Substitutions in a minibinder against an Immunity protein 35 domain-containing protein

The target is an Immunity protein 35 domain-containing protein from Hyphomicrobiales, possibly a single domain of it.

Target sequence: MDVHNAAEAETIFRTKFLSTLKHDFVVLETQEHDFGWVFLYTTRRYVETKDPSTLVPGSGPVVVLRNGDVVPLTTSAPPDMAIAAFEADWRKAQGR

Starting minibinder sequence: MSKEEKALDAIEYLLETLKNSVKDHEEDFKDYTEELEKILEDYKKDPGSKKILKRYKKLARKIIKKLKKYAPNLGKQSQLVILGAIMKTEALN

Predicted complex (target, then binder):
Amino acid sequence: MDVHNAAEAETIFRTKFLSTLKHDFVVLETQEHDFGWVFLYTTRRYVETKDPSTLVPGSGPVVVLRNGDVVPLTTSAPPDMAIAAFEADWRKAQGR
Amino acid sequence: MSKEEKALDAIEYLLETLKNSVKDHEEDFKDYTEELEKILEDYKKDPGSKKILKRYKKLARKIIKKLKKYAPNLGKQSQLVILGAIMKTEALN
């Protein structure tokens, strides 16, 4: 399956990943990369209240690859570092 | 939520924080994680137990102290999750 744009990627993110979770999430940021798209997200309640107790542990960046695969990333590092580490691994698997 | 549900939620949230927000430091928190899992198991068997909740609060203070030492090396979202865990635990008073 080929994912052609951010809107298709977001549909996949919502249907394959967010739909498996019980909280009401919103997308904060969408980034396009060579490998696909990265979604940063949080709970709607956090956006509305800024109450840290409404955050869900483990809500790290999520990659949607151009083939439609979904890869959740760690929250044990800042998002930029997690994404860079994923990209490095992805490029290595590409043989570059 | 009932008092019992709030306590369960707080215990589970702190456990998920250890498992997901400090995953790269998992070995440093292993004993705390195991101890917290035991408290969670015991509380599920005896919900509303003030004795078990007191055990939780004592352990949580130690866990939170250690998490604060790691917080500067974590991303902003993980720092906020730790604050959320503190808030949920303090709300049990």

All structures and outcomes here are computed predictions, and none has been measured in a laboratory.

Mutant 1. Leucine in place of Gly84, in the binder's fourth helix, is predicted to diminish binding sharply. The glycine only grazes the target's Pro52 and Ser53, and with leucine there the binder can no longer be placed reliably on the target. The gap probably cannot hold so large a side chain. The starting design remains the template, the best design so far and the basis for the next mutant.

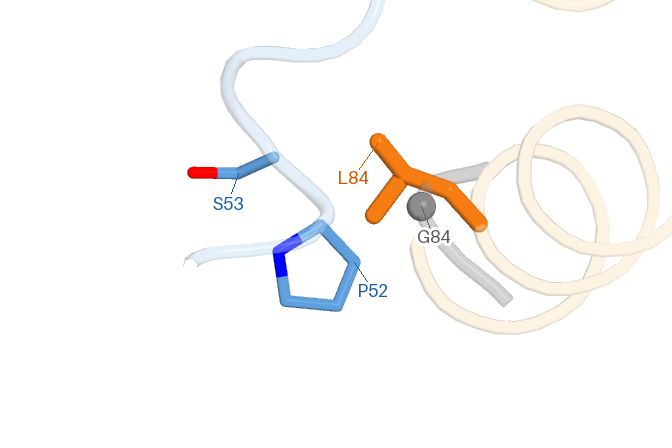
Leucine in place of binder Gly84 near target Pro52 and Ser53, with the old side chain in gray, the new one in orange and target residues in blue. In every panel, a dashed line is a polar contact in that particular model; the text goes by what most predictions agree on, which may be fewer bonds.

Mutant 2. With alanine in place of Gly84, the modelled interface improves. The new methyl group rests against target Pro52, and binder Gln77 gains a hydrogen bond to target Thr42, although binder Leu83 and Met87 lose their contacts with Pro52. Alanine likely fills a space too shallow for leucine, and it also suits a helix better than glycine does. This mutant becomes the template.

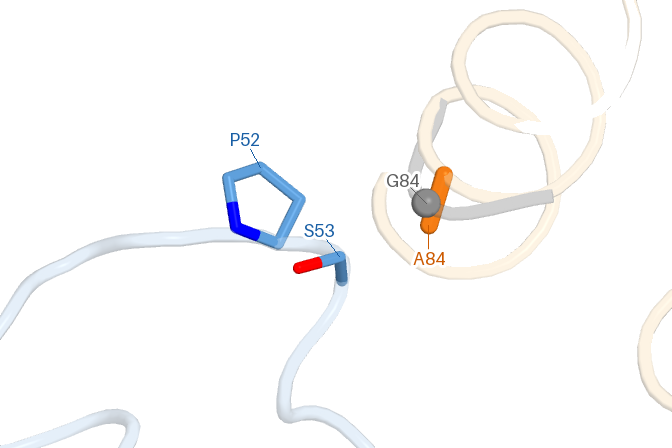
Alanine in place of binder Gly84, with target Pro52 and Ser53.

Mutant 3. Asparagine in place of Leu80, also in the fourth helix, is expected to reduce affinity greatly. The leucine lies against a largely nonpolar patch formed by the target's Tyr46, Pro52 and Leu55. Asparagine still meets Leu55 and forms a hydrogen bond to Tyr46, but gives up the rest of that packing. The bond appears to be poor compensation for the lost hydrophobic contact, and Leu80 stays.

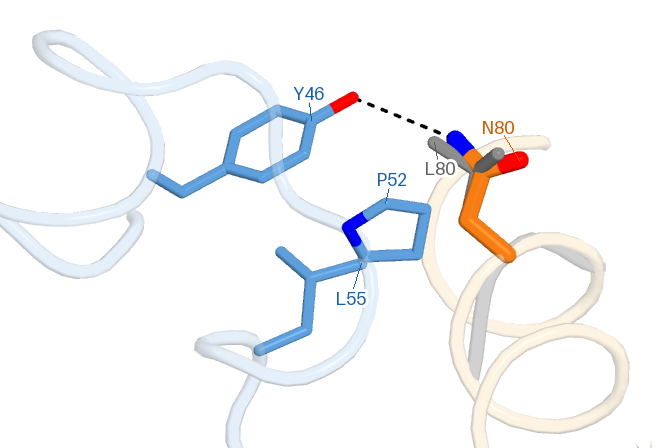
Asparagine in place of binder Leu80, with target Tyr46, Pro52 and Leu55.

Mutant 4. Glutamate in place of Asn20, in the first helix, makes the modelled interaction much stronger. Both residues touch target Pro57 and bond through their backbone to target Thr75. Glutamate also reaches target Gly58, and the backbone of binder Ser21 gains a hydrogen bond to target Ser76. The end of the helix may sit better against these loops, though the contact changes are modest for so large an effect. Glu20 joins Ala84 in the template.

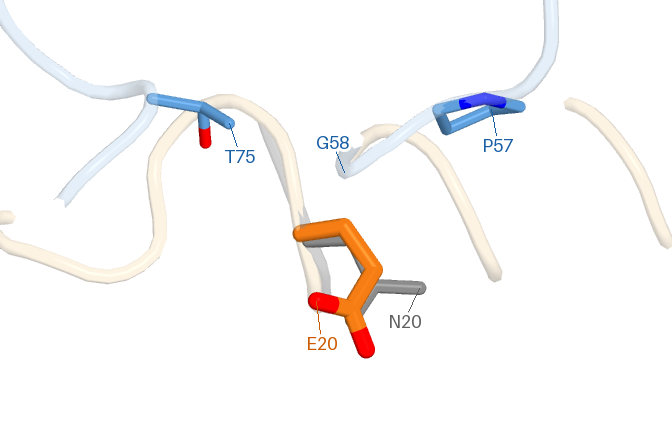
Glutamate in place of binder Asn20, with target Pro57, Gly58 and Thr75.

Mutant 5. When glutamate stands in place of Lys88, the modelled interface deteriorates. Lysine, in the fourth helix, lies against target Ser53, which glutamate hardly reaches. The shorter side chain may be responsible, and a negative charge could also be unwelcome near the target's Asp51. The template keeps Lys88.

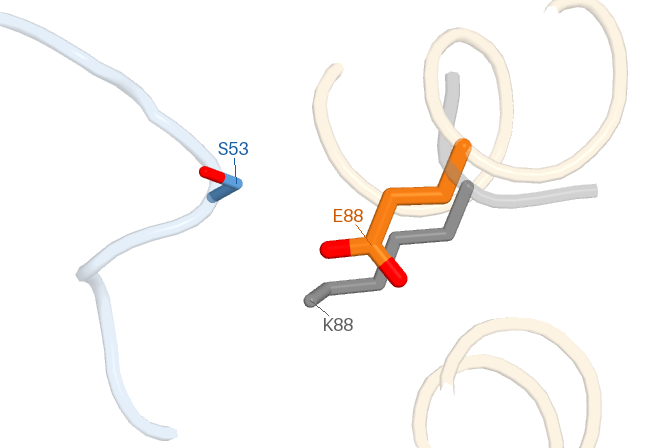
Glutamate in place of binder Lys88, with target Ser53.

Mutant 6. Alanine in place of Val22, in the loop after the first helix, leaves predicted binding essentially unchanged. Neither side chain does more than brush target Ser76. Nearby, the backbone of binder Glu20 gains a hydrogen bond to Ser76, while binder Asp24 loses one to target Thr74. The valine side chain seems to contribute little to the interface, and the substitution is not carried forward.

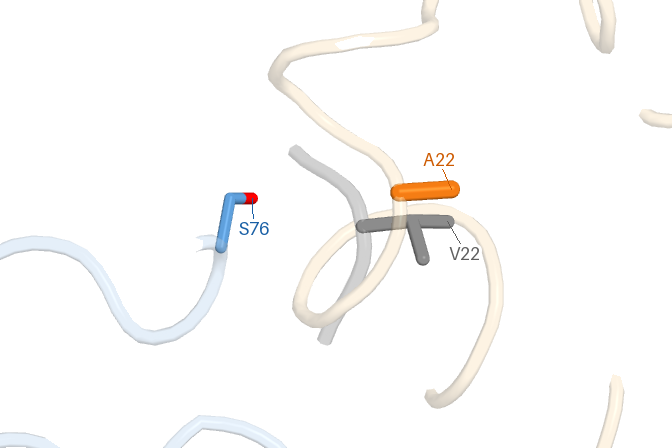
Alanine in place of binder Val22, with target Ser76.

Mutant 7. Tryptophan in place of Gly75, in the loop leading into the fourth helix, is predicted to diminish binding severely. Glycine only skims the target's Ala77, Pro78 and Pro79, whereas tryptophan spreads over its Ser59, Gly60, Thr75, Pro78 and Pro79. Meanwhile, binder Gln77 loses its hydrogen bonds to target Thr42 and the backbone of target Tyr41. Despite touching more surface, the bulky ring probably pushes the loop out of position. Gly75 is retained.

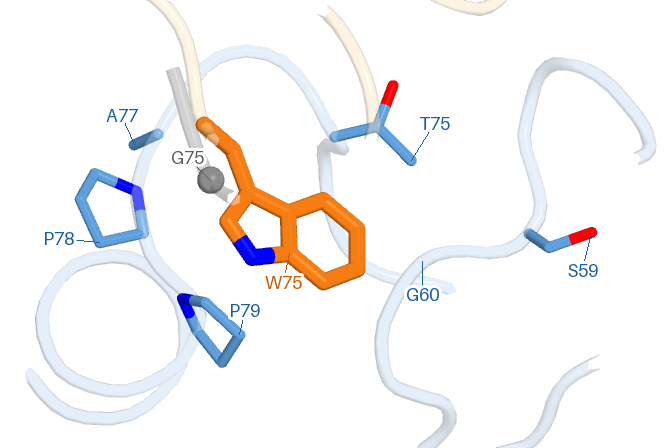
Tryptophan in place of binder Gly75, with target Ser59, Gly60, Thr75, Ala77, Pro78 and Pro79.

Mutant 8. With tyrosine in place of Ala84, the modelled interaction gets far weaker. Alanine fits against target Pro52, but the tyrosine mutant has no dependable bound arrangement. Together with the leucine result, this suggests that the helix runs too close to the target here to admit a bulky side chain, whether aliphatic or aromatic. Ala84 stays.

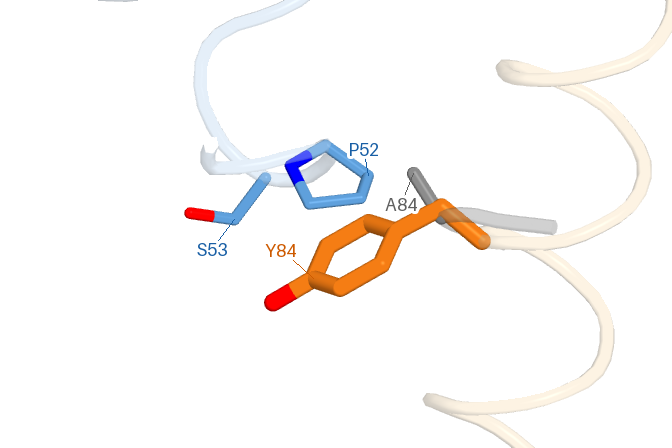
Tyrosine in place of binder Ala84, with target Pro52 and Ser53.

Mutant 9. Arginine in place of Tyr13, in the first helix, is expected to reduce affinity substantially. Like tyrosine, arginine bonds to the backbone of target Leu55 and touches target Pro57, and the only contact lost is between binder Lys88 and target Ser53. That hardly accounts for the size of the effect. A rigid aromatic ring may cover proline better than a flexible, charged chain can. The template keeps Tyr13.

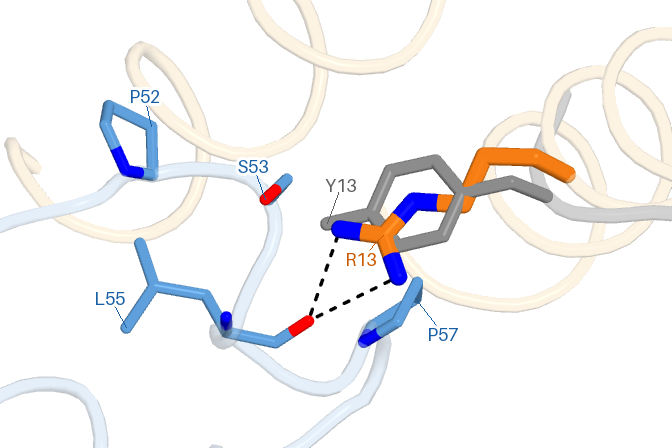
Arginine in place of binder Tyr13, with target Pro52, Ser53, Leu55 and Pro57.

Mutant 10. Arginine in place of Lys54 has no appreciable effect on the modelled interface. This position in the third helix makes no consistent contact with the target in either form, and the positive charge is preserved. Binder Met87 regains its contact with target Pro52, without evident benefit. The template is unchanged.

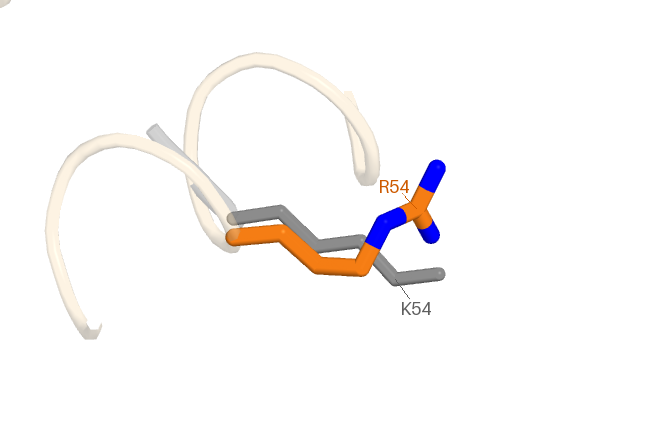
Arginine in place of binder Lys54, with no target residue close enough to be drawn.

Mutant 11. With isoleucine in place of Leu74, in the loop before the fourth helix, the modelled interface deteriorates markedly. Both side chains rest against target Ser76, so the contacts do not explain the result. Isoleucine branches closer to the backbone, which might strain the loop or fit the binder's own core less well. Leu74 is kept.

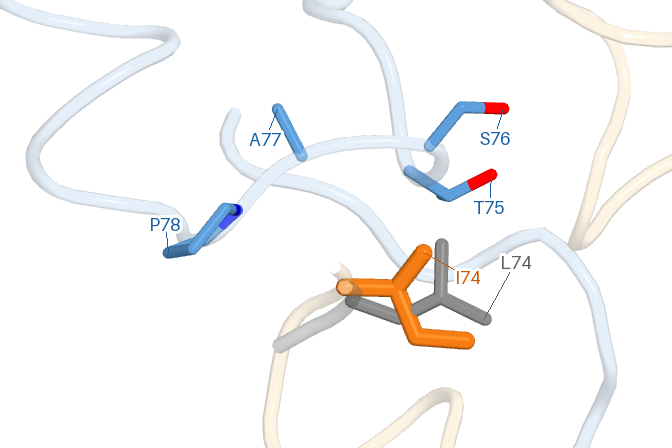
Isoleucine in place of binder Leu74, with target Thr75, Ser76, Ala77 and Pro78.

Mutant 12. Alanine in place of Ser78, early in the fourth helix, is predicted to diminish binding greatly. The serine hydroxyl bonds to the backbone of target Thr75, while alanine can only lean against that residue. Binder Gln77 also loses its hydrogen bonds to target Tyr41 and Thr42 and its contact with target Leu55. New hydrogen bonds, from binder Ser21 to target Gly58 and Thr75 and from binder Gly75 to target Thr75, do not make up the difference. A polar side chain here probably helps hold the helix in register, and Ser78 stays in the template.

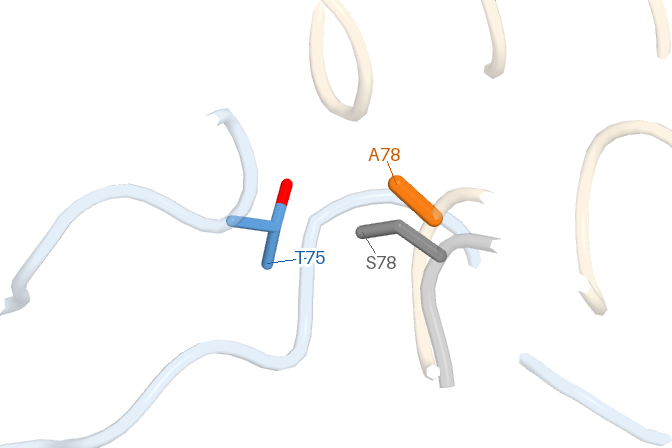
Alanine in place of binder Ser78, with target Thr75.

Mutant 13. Glutamate in place of Tyr13 makes the modelled interaction far weaker. Tyrosine bonds to the backbone of target Leu55 and covers target Pro57, but with glutamate the binder's position on the target becomes uncertain. Glutamate lacks the ring and, when charged, cannot donate a hydrogen bond to a backbone carbonyl. Since arginine also fares badly, the aromatic ring seems a likelier requirement than either charge. Tyr13 remains.

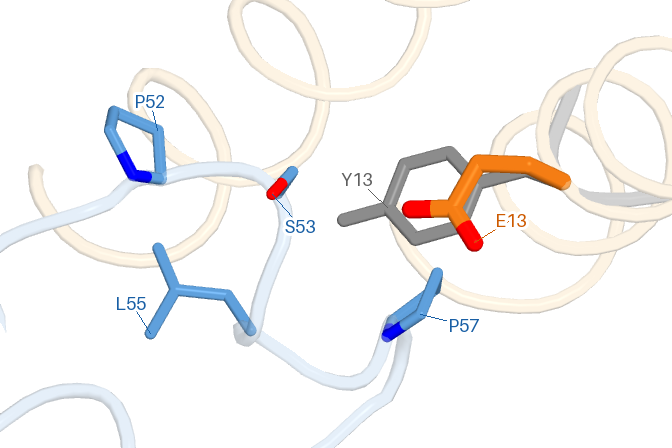
Glutamate in place of binder Tyr13, laid onto the earlier design's pose, with target Pro52, Ser53, Leu55 and Pro57.

Mutant 14. Tyrosine in place of Glu20 is expected to reduce affinity. It keeps glutamate's contacts with target Pro57 and Gly58 and the backbone hydrogen bond to target Thr75, so the contacts offer no clear cause. The large ring may be an awkward fit between these target loops. The template retains Glu20.

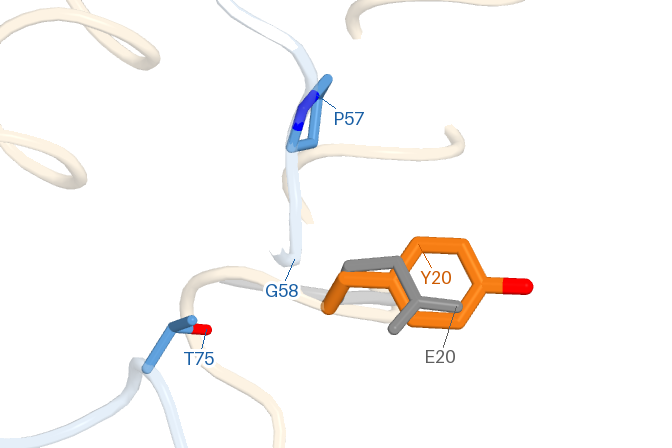
Tyrosine in place of binder Glu20, with target Pro57, Gly58 and Thr75.

Mutant 15. With asparagine in place of Ser78, the modelled interaction holds about steady. The amide takes over serine's hydrogen bond to the backbone of target Thr75, which supports the idea that this position needs a polar group. Binder Ser21 loses its backbone bond to target Ser76 at no apparent net cost. The substitution is not adopted.

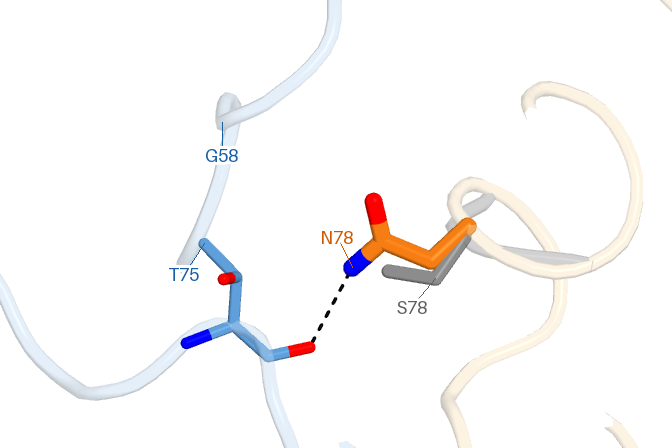
Asparagine in place of binder Ser78, with target Gly58 and Thr75.

Mutant 16. Threonine in place of Glu20 is expected to leave affinity much as it is. It preserves the contacts with target Pro57, Gly58 and Thr75, adds a hydrogen bond to the backbone of Gly58, and bonds through its own backbone to target Ser76. A negative charge therefore seems unnecessary here. Threonine matches glutamate while asparagine and tyrosine fall short, which points to local fit more than to charge or polarity alone. Glu20 stays.

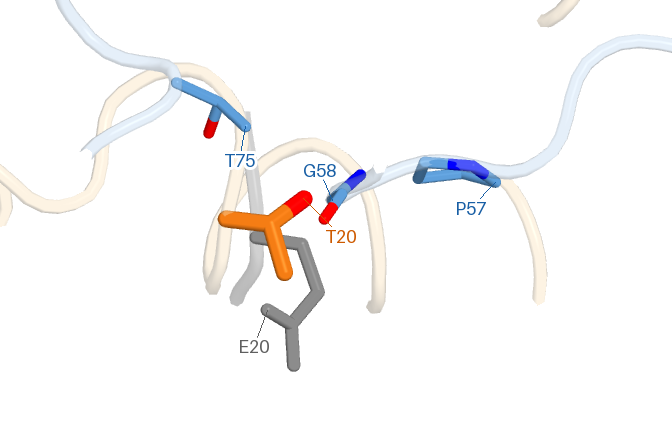
Threonine in place of binder Glu20, with target Pro57, Gly58 and Thr75.

Mutant 17. Glutamate in place of Ser78 is predicted to boost binding. Where serine bonds to the backbone of target Thr75, the longer glutamate lies along Thr75 and bonds to the backbone of target Gly58. Binder Gln77 gives up its hydrogen bond to target Tyr41 but keeps the one to Thr42. Glutamate likely helps by spanning both target loops while still providing the side-chain hydrogen bond that alanine cannot. This mutant becomes the template.

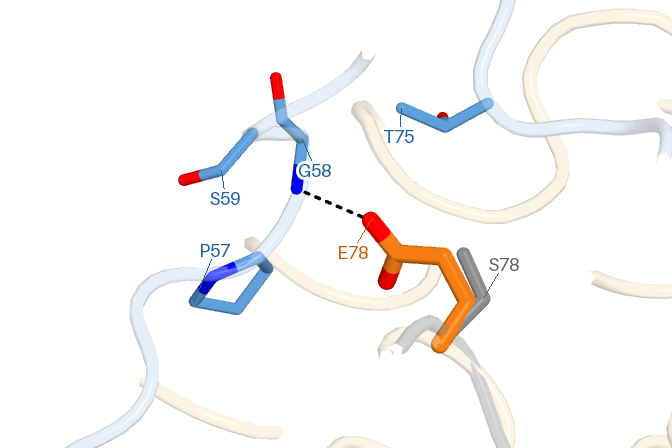
Glutamate in place of binder Ser78, with target Pro57, Gly58, Ser59 and Thr75.

Mutant 18. Leucine in place of Glu16, in the first helix, neither improves nor degrades the modelled interface noticeably. Both side chains lie against target Pro57. The carbon portion of glutamate probably supplies what this contact needs, leaving little to gain from a more hydrophobic residue. Glu16 is kept.

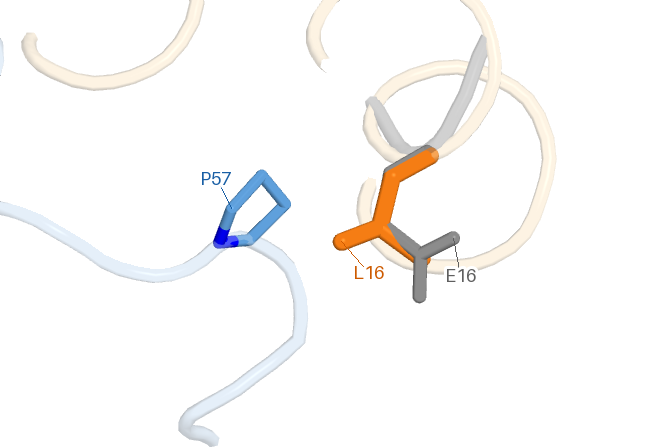
Leucine in place of binder Glu16, with target Pro57.

The best design overall is mutant 17, which carries glutamate in place of Asn20, glutamate in place of Ser78 and alanine in place of Gly84. Its interface is modelled with confidence, and it is predicted to bind far more strongly than the starting design.

Final sequence: MSKEEKALDAIEYLLETLKESVKDHEEDFKDYTEELEKILEDYKKDPGSKKILKRYKKLARKIIKKLKKYAPNLGKQEQLVILAAIMKTEALN

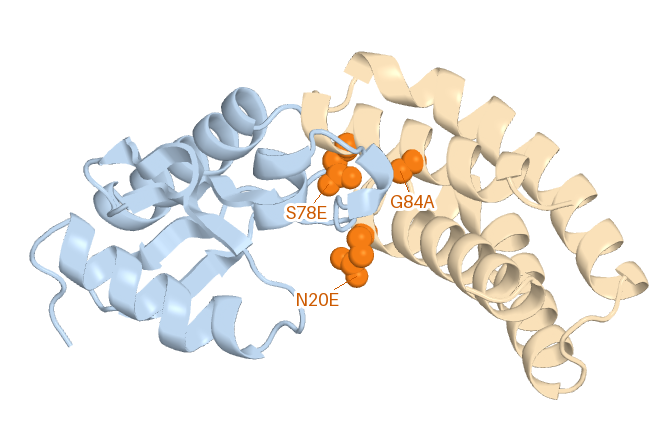
The whole final complex, with the target in pale blue, the binder in pale orange and the side chains that differ from the start as orange spheres.

Against this target, the predictions favor close nonpolar packing over Tyr46, Pro52, Leu55 and Pro57. On the binder, that means tyrosine at position 13 to cover target Pro57 and bond to the backbone of target Leu55, a hydrophobic leucine at 80, and a residue as small as alanine at 84. Lysine is preferred to glutamate at 88, beside target Ser53. Binder Val81 also contacts target Leu55 and Pro57, but its role is untested.

Around the target's Gly58 and Thr75, the predictions favor well-fitted polar residues. Binder position 78 needs a side chain that can bond to the target's backbone, with glutamate ahead of serine and asparagine, and position 20 does best with glutamate or threonine. Binder Leu74 and Gly75 are best preserved. So, probably, are the hydrogen bonds from binder Gln77 to target Thr42 and Ser59, and from the backbone of binder Ser21, Lys23 and Asp24 to target Ser76, although none of these residues is varied directly. Positions 16, 22 and 54 tolerate the substitutions tried.

The predictions argue against bulk at binder positions 75 and 84, tyrosine or asparagine at 20, a charged replacement for Tyr13, isoleucine at 74, and the loss of either the polar group at 78 or the hydrophobic side chain at 80. A new contact is of little use when it comes at the expense of those that appear to hold the binder in position.